# Mutating an Antibody Against a Bacterial Glutaredoxin

Our target was a glutaredoxin family protein from Gammaproteobacteria. The binding site ran from its basic N-terminus, across a strand and its neighboring loops, to a helix with both acidic and hydrophobic side chains.

Here is the target: MTRRVAKLYVTDDCSLCDIALDMLIRSKVMSGVVLTTVDVALDDDLFTTYGDLIPVLAYAGNTMNWPFTMTDIESFIAQSEKRS

And here is the antibody Fv we began with: VH: DVQLQESGPSLVKPSQTLSLTCSVTGDSDTYDFWSWIRKFPGNRLEYMGYVDYFSDTSYNPSLKSRISITRDTSKNQYYLDLNSVTTEDTATYYCANLWAEYWGQGTLVTVSA VL: DIVLTQSPATLSVTPGNSVSLSCRASQSVGRNLHWYQQKSHESPRLLIKYTRYSASGIPSRFRGRGRGTRFRLSINSVETEDFGMYFCQQISDDNDTFGGGTKLEIK

Predicted structure:
Amino acid sequence: MTRRVAKLYVTDDCSLCDIALDMLIRSKVMSGVVLTTVDVALDDDLFTTYGDLIPVLAYAGNTMNWPFTMTDIESFIAQSEKRS
Amino acid sequence: DVQLQESGPSLVKPSQTLSLTCSVTGDSDTYDFWSWIRKFPGNRLEYMGYVDYFSDTSYNPSLKSRISITRDTSKNQYYLDLNSVTTEDTATYYCANLWAEYWGQGTLVTVSA
Amino acid sequence: DIVLTQSPATLSVTPGNSVSLSCRASQSVGRNLHWYQQKSHESPRLLIKYTRYSASGIPSRFRGRGRGTRFRLSINSVETEDFGMYFCQQISDDNDTFGGGTKLEIK
């Protein structure tokens, strides 16, 4: 019943977040997960954890901080699938 | 290219189980999610649920007690079973991939005595 | 449940003019808002995903924008093939919902 959800932690007016989202949308490996964005400014705990690190990609209990490449995305998803 | 085609009965009696098949042709890649969506009279769309490439499912909570989505990867077919139907289940039923880039043609199912 | 409210219900336009369709969410959906087109006697097709990213093969006259609870789909220089229904959709961790649709018709 649990969806395979990847989260991208972002804020408004974040040009690096826009670049990261565009990369994820174009990545073929992401077609196998539900990608959602989460605005860290709306939650104090998230802002404390990720506010200086955004954009941050999270999946299957793992995180990957910016910067990352298309190859990094592919490796991150593949390695996270193994551990889950 | 991926093509989807729904098949099954066009008329089902109340209290019966509505059973539909989605046949997928084209791309052999099985990483996609395969979903069922229905359109009621009056143009309201409802996302019913999906089955993923590990055969795990996700259902609309409003349907959770009555719905089952399954797959047969050897036939490239995906199935919808909706139990205990009423006239309110009358709709056009579509199969699609999760991101709905590929949709079937839709099949109208009428629930009537 | 997240409710998506589309307005207007019907929009009449002369081909060549531009229009803007509205979708509002009952709570923030971030950028997780997608747009579909359904012409008469056809299946829906995806136009825009994640607020502003065009699906494959979608003409550039279709543009999306918005964030949080307020989203818009713009169609610049409407063509005769654009008439039909338009739906917004949100996909969350545990549920998917569609808006009620906007009918785009010839003036």

I'll prefix heavy-chain residues with H: and light-chain residues with L:, numbering sequentially along each chain; residues without a prefix belong to the target. Every structure and every effect on binding was computed from a prediction of the interface, and none was measured.

## 1. Heavy positions 53, 54 and 98

H:Tyr53→Asp, H:Phe54→Glu and H:Leu98→Val likely made a looser binder than the starting design. H:Phe54 had rested against Arg4, whereas the glutamate found no lasting partner, and the new aspartate only grazed that arginine. The valine did settle against Val34, but H:Asp52 and H:Asp56 lost their salt bridges to Arg4. You might expect extra acids to suit an arginine, yet here they may have disturbed an existing arrangement.

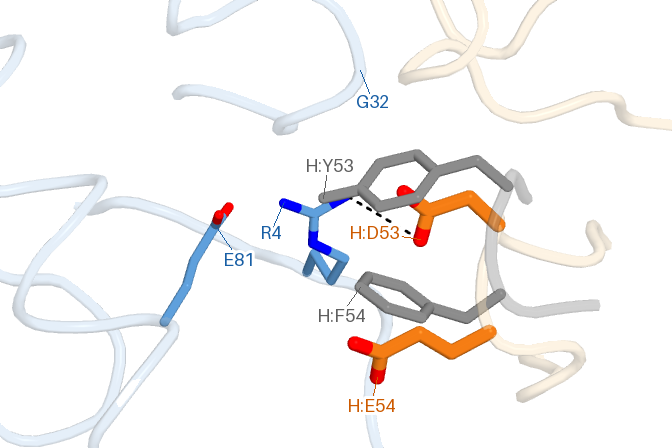
H:Phe54→Glu and H:Tyr53→Asp near Arg4, Gly32 and Glu81, with old side chains in gray, new ones in orange and target residues in blue. These views use one predicted model apiece and draw its polar contacts as dashes; the description keeps to bonds found in a majority of the models.

## 2. Heavy position 52

H:Asp52→Glu, in CDR-H2, was predicted to reduce affinity sharply. The aspartate had formed a salt bridge with Arg4, and with glutamate no reliable complex emerged. The charge was the same, so the bridge probably depended on the shorter side chain's reach.

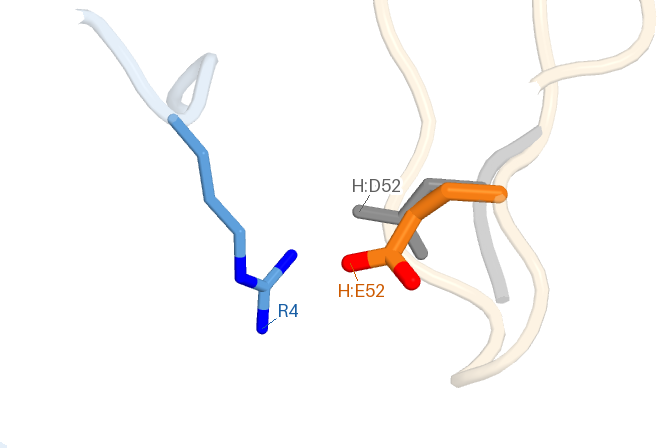
H:Asp52→Glu beside Arg4, with the variant overlaid on the earlier pose.

## 3. Heavy position 52, light positions 30 and 96

With H:Asp52→Tyr, L:Gly30→Ile and L:Asp96→Asn, the antibody was expected to bind far worse. Its placement became uncertain, so we can reason only from the old contacts. L:Gly30 had merely brushed Thr37, but the aspartates had paired with Arg4 and Arg3, and neutralizing both was a plausible cause.

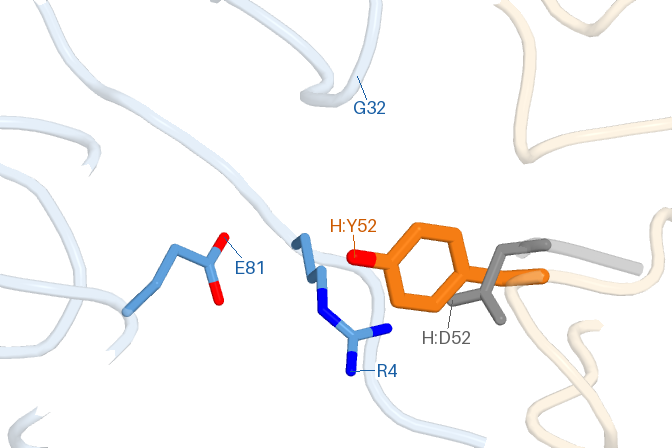
H:Asp52→Tyr near Arg4, Gly32 and Glu81, superimposed on the earlier pose.

## 4. Light positions 50 and 93

After L:Tyr50→Arg and L:Asp93→Lys, the modelled interface was much less stable, with no dependable binding geometry. The tyrosine, in CDR-L2, had covered Ile25 and Leu35 and hydrogen-bonded to the Leu35 backbone. The aspartate, in CDR-L3, had paired with Lys7. Putting a charge on a hydrophobic patch could have hurt, as could facing lysine with lysine.

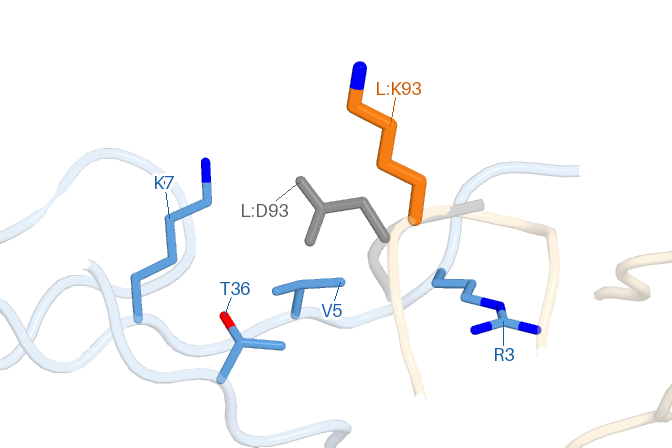
L:Asp93→Lys near Arg3, Val5, Lys7 and Thr36, overlaid on the earlier pose.

## 5. Light positions 28, 50 and 96

Given L:Ser28→Thr, L:Tyr50→Leu and L:Asp96→Tyr, predicted binding dropped steeply. Again the antibody could not be placed with confidence. The serine had only skimmed Leu42, so I would suspect the other two: leucine could not supply the hydrogen bond to Leu35, nor tyrosine the salt bridge to Arg3.

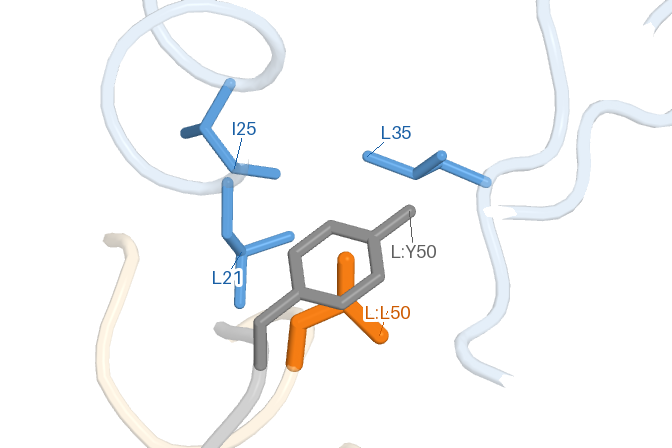
L:Tyr50→Leu with Leu21, Ile25 and Leu35.

## 6. Light position 30

L:Gly30→Ser likely made a much tighter binder than the starting design. Where glycine had hardly reached Thr37, serine lay against it and formed a hydrogen bond. Next door in CDR-L1, L:Arg31 gained a hydrogen bond to the Asp12 backbone. A hydroxyl suits a threonine partner, and replacing flexible glycine may also have steadied the loop. This became the best design so far.

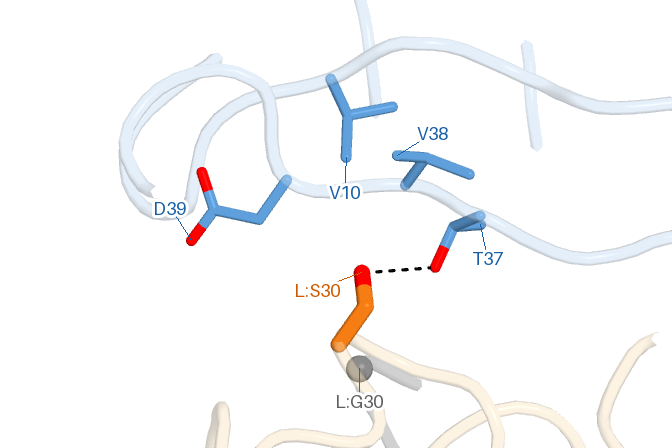
L:Gly30→Ser beside Val10, Thr37, Val38 and Asp39.

## 7. Heavy positions 31, 54 and 59

Incorporating H:Tyr31→Ile, H:Phe54→Tyr and H:Tyr59→Ala left predicted affinity about unchanged. Position 54 still laid an aromatic ring against Arg4, position 31 gave up only a glancing contact with Ser31, and position 59 had no steady partner either way. Elsewhere, the salt bridge between L:Arg52 and Asp18 disappeared without an evident net cost. The mutations were not kept.

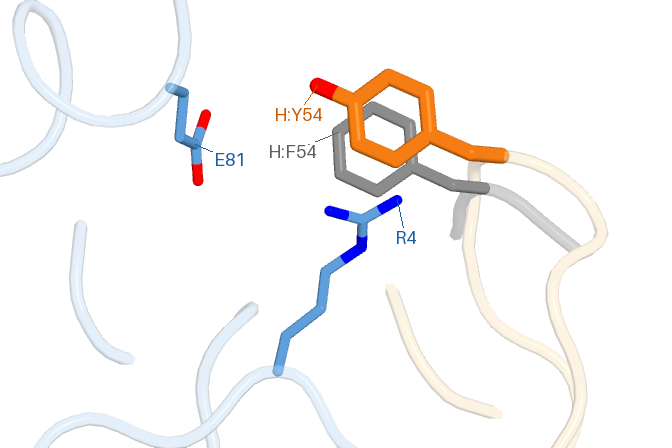
H:Phe54→Tyr with Arg4 and Glu81.

## 8. Light position 30

With L:Ser30→Asn, the antibody was expected to bind worse than the best design so far. Asparagine preserved both the packing and the hydrogen bond with Thr37, but L:Arg31 lost its bond to the Asp12 backbone. The cost may therefore have fallen on the neighbor, which is a good reason to look beyond the mutated residue.

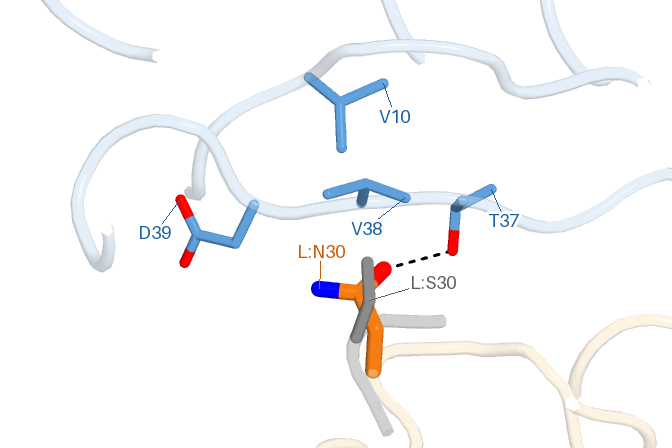
L:Ser30→Asn beside Val10, Thr37, Val38 and Asp39.

## 9. Heavy position 54, light positions 28 and 30

The interface after H:Phe54→Leu, L:Ser28→Tyr and L:Ser30→Arg was computed to be far less stable. Leucine still met Arg4, tyrosine reached Asp39 and Leu42, and arginine lay along Thr37 and Val38, bonding to the Thr37 backbone. Meanwhile, L:Asn32 shifted its hydrogen bond from the backbone of Thr37 to that of Leu35, and L:Arg31 traded its backbone bond at Asp12 for a salt bridge. CDR-L1 had rearranged, but these contacts did not explain so large a loss.

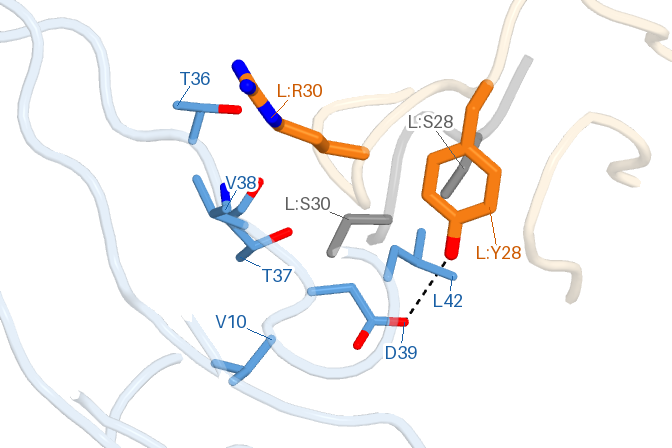
L:Ser30→Arg and L:Ser28→Tyr with Val10, Thr36, Thr37, Val38, Asp39 and Leu42.

## 10. Light positions 31, 50 and 94

With L:Arg31→Pro, L:Tyr50→Phe and L:Asp94→Glu, predicted binding fell a long way. L:Arg31 had packed against Val10, Leu21 and Thr37, bonded to the backbones of Thr11, Asp12 and Thr37, and paired with Asp18. Proline, which has no hydrogen-bond donor, touched only Thr36 and Thr37, and L:Ser30 let go of Thr37 too. Phenylalanine retained Ile25 but lost Leu21 and Leu35, while position 94 stayed marginal to Arg3. Either of the first two mutations could have done the damage.

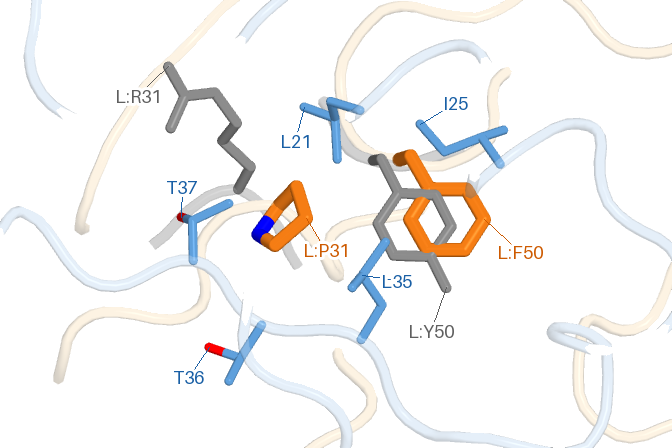
L:Arg31→Pro and L:Tyr50→Phe with Leu21, Ile25, Leu35, Thr36 and Thr37, the old binder overlaid on the new pose.

## 11. Heavy position 50, light position 30

H:Tyr50→Arg and L:Ser30→Arg likely made a far looser binder than the best design so far, and no convincing pose emerged. H:Tyr50 had leaned on Arg3, so an arginine there risked repulsion. The other mutation removed the serine that had bonded to Thr37, and we could not separate their effects.

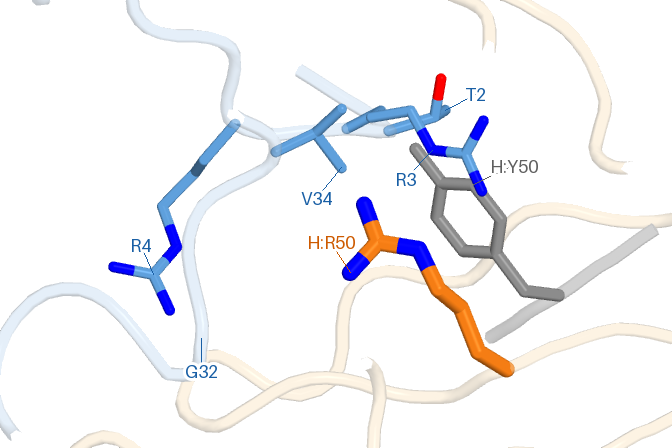
H:Tyr50→Arg near Thr2, Arg3, Arg4, Gly32 and Val34.

## 12. Light position 50

L:Tyr50→Ile was predicted to cut affinity heavily. Isoleucine still contacted Leu21, Ile25 and Leu35, but the hydrogen bond to the Leu35 backbone was gone. Bonds from H:Ser58 to Arg3, L:Arg31 to Asp12 and L:Tyr53 to Asp18 vanished too, despite some new packing elsewhere. Hydrophobic contact alone seemed insufficient here. Tyrosine's combination of ring and hydroxyl probably mattered, which fits the poor showing of the variants carrying arginine, leucine or phenylalanine.

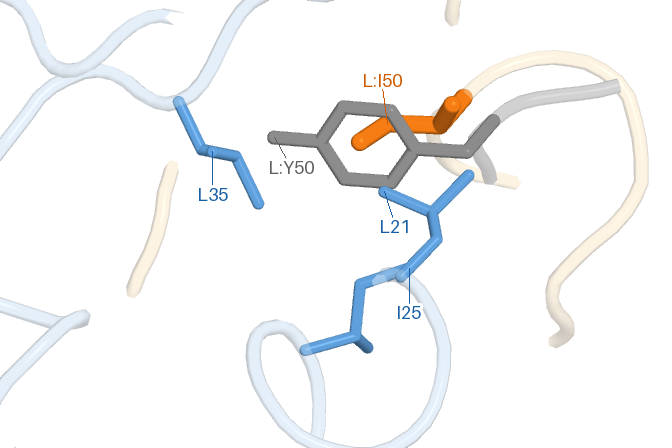
L:Tyr50→Ile against Leu21, Ile25 and Leu35.

## 13. Heavy position 58, light position 31

Once H:Ser58→Gly and L:Arg31→Leu were made, the antibody was expected to bind worse. Glycine gave up the serine's hydrogen bond to Arg3. Leucine held on to Thr37, including the bond made through its own backbone, but lost the arginine's contacts with Val10, Thr11, Asp12, Asp18 and Leu21. That acidic area plausibly preferred a long, positive side chain, though the glycine may have shared the blame.

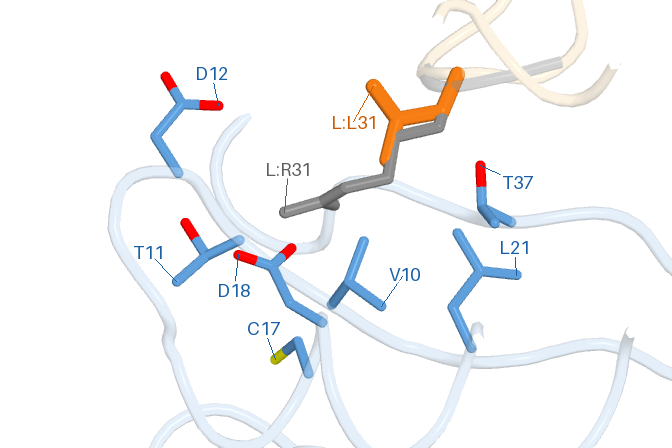
L:Arg31→Leu with Val10, Thr11, Asp12, Cys17, Asp18, Leu21 and Thr37.

## 14. Heavy position 99, light position 53

After H:Trp99→Asn and L:Tyr53→Phe, the modelled interface was more stable. In CDR-H3, the tryptophan had packed against Val34, whereas asparagine only brushed Met30 and Ser31. Phenylalanine stayed on Leu21, Asp22 and Ile25 but gave up the hydrogen bond to the Asp18 backbone. The contacts offered no clear reason for the gain, although they suggested that a ring was enough at position 53. Both mutations joined L:Ser30 in the best design so far.

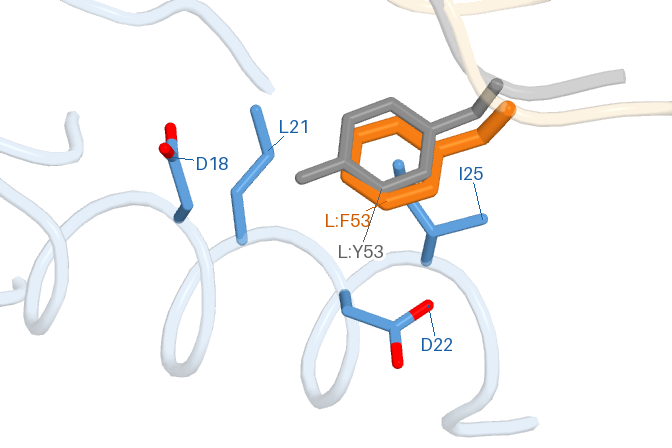
L:Tyr53→Phe against Asp18, Leu21, Asp22 and Ile25.

## 15. Heavy position 33, light positions 30 and 92

Given H:Phe33→Ile, L:Ser30→Tyr and L:Ser92→Glu, predicted binding rose. Where serine had engaged just Thr37, tyrosine spread over Val10, Thr37, Val38 and Asp39 and hydrogen-bonded to Asp12. L:Arg31 exchanged its bonds to Thr11, Asp12 and Asp18 for a salt bridge with Asp12.

In CDR-H1, isoleucine kept Gly32 and picked up Val33 in place of Arg4 and Val34. Nearby, H:Asn99 bonded to the Met30 backbone and H:Phe54 reached Glu81. The glutamate had no steady contact, and the backbone bond from position 92 to Arg3 was lost. The tyrosine's broad footprint is a tempting explanation, but it was not tested alone. All three mutations were carried forward.

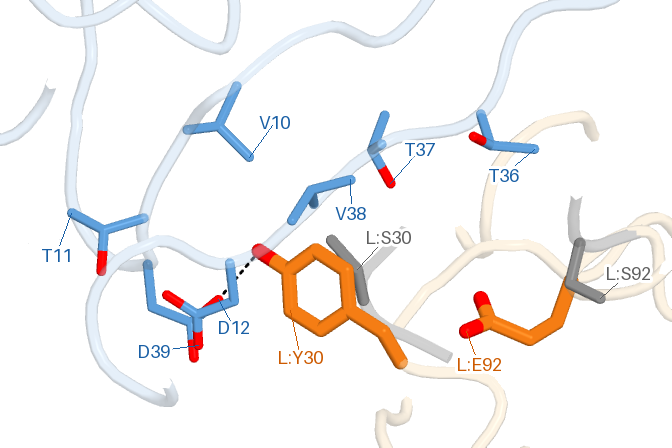
L:Ser30→Tyr and L:Ser92→Glu with Val10, Thr11, Asp12, Thr36, Thr37, Val38 and Asp39.

## 16. Heavy positions 33 and 56, light position 96

H:Ile33→Tyr, H:Asp56→Asn and L:Asp96→Ser likely made a much looser binder than the best design so far. The antibody shifted, and the tyrosine left Gly32 and Val33 for Val34 and the Arg4 backbone. Asparagine rested on Arg3 instead of pairing with Arg4, serine lost the salt bridge to Arg3, and even H:Asp52 released Arg4. New hydrogen bonds elsewhere apparently could not replace those charge pairs.

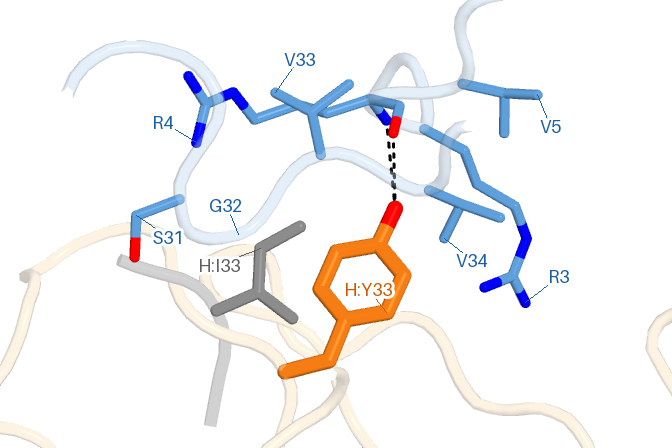
H:Ile33→Tyr with Arg3, Arg4, Val5, Ser31, Gly32, Val33 and Val34.

## 17. Heavy position 56

H:Asp56→Asn by itself was predicted to reduce affinity greatly. The aspartate had packed against Arg4 and formed a salt bridge with it, while asparagine simply lay against Arg3. Contacts with Val33, Met30 and Thr37 also slipped, although L:Arg31 regained Asp18. The two side chains are nearly the same size, so the missing charge was the likely cause.

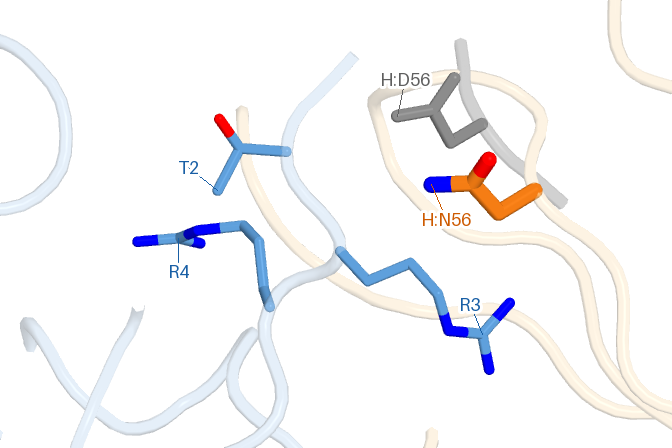
H:Asp56→Asn near Thr2, Arg3 and Arg4.

## 18. Heavy positions 33 and 56, light position 52

With H:Ile33→Tyr, H:Asp56→Asn and L:Arg52→Lys, the antibody was expected to bind far worse. Lysine maintained the salt bridge to Asp18, and tyrosine kept Gly32 while swapping Val33 for Val34. Asparagine scarcely reached Arg4, and L:Tyr50 lost touch with Thr37. Since H:Asp56→Asn had been so costly alone, this variant told us little about the other two mutations.

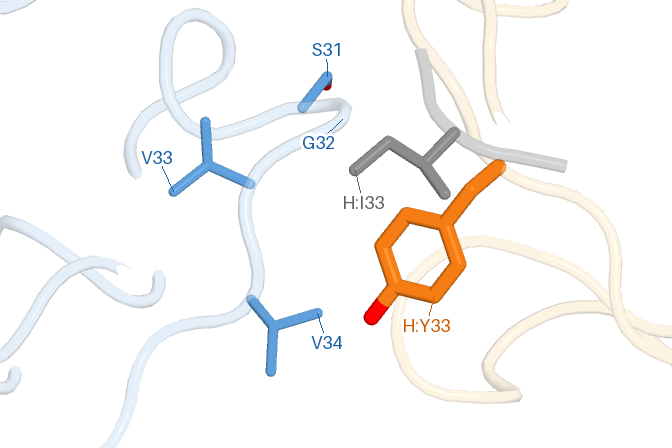
H:Ile33→Tyr with Ser31, Gly32, Val33 and Val34.

## What the predictions favored

The best design overall was variant 15, with a confidently modelled interface and much stronger predicted binding than the start. It carried H:Phe33→Ile, H:Trp99→Asn, L:Gly30→Tyr, L:Tyr53→Phe and L:Ser92→Glu.

Here is its sequence: VH: DVQLQESGPSLVKPSQTLSLTCSVTGDSDTYDIWSWIRKFPGNRLEYMGYVDYFSDTSYNPSLKSRISITRDTSKNQYYLDLNSVTTEDTATYYCANLNAEYWGQGTLVTVSA VL: DIVLTQSPATLSVTPGNSVSLSCRASQSVYRNLHWYQQKSHESPRLLIKYTRFSASGIPSRFRGRGRGTRFRLSINSVETEDFGMYFCQQIEDDNDTFGGGTKLEIK

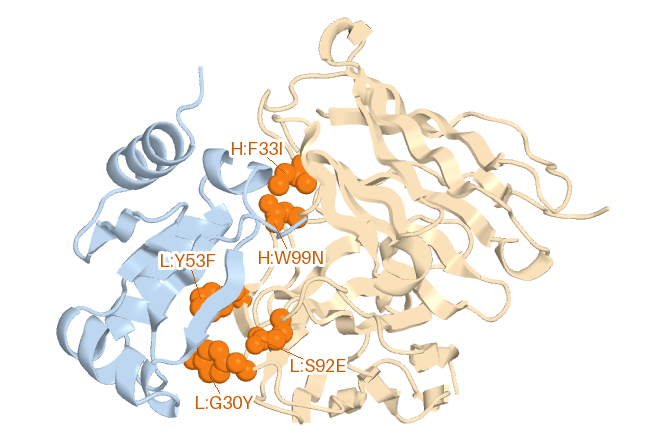
The final complex, with the target in pale blue, the binder in pale orange and side chains that differ from the start as orange spheres.

So what did this target want? At its basic N-terminus, the predictions favored aspartates at H:52 and H:56, flanked by an aromatic ring at H:54, to hold Arg4. Arg3 was held by H:Tyr50, H:Ser58, L:Asp94 and L:Asp96, though none of these was tested alone.

Over Leu21, Ile25 and Leu35, they favored tyrosine at L:50, supplying both packing and a backbone hydrogen bond, with a ring beside it at L:53. Near Thr37, serine at L:30 beat both glycine and asparagine, and tyrosine served in the best combination. The acidic Asp12, Asp18 and Asp39 were met by arginines at L:31, L:52 and L:67, while H:Ile33 and H:Asn99 fitted the stretch from Met30 to Val33.

The predictions argued most clearly against lengthening H:Asp52, neutralizing H:Asp56 or reducing L:Tyr50 to a purely hydrophobic side chain. On the weaker evidence of combined mutations, they also discouraged replacing L:Arg31 or L:Asp96, placing arginine at L:30, and bringing positive charge up against Arg3 or Lys7.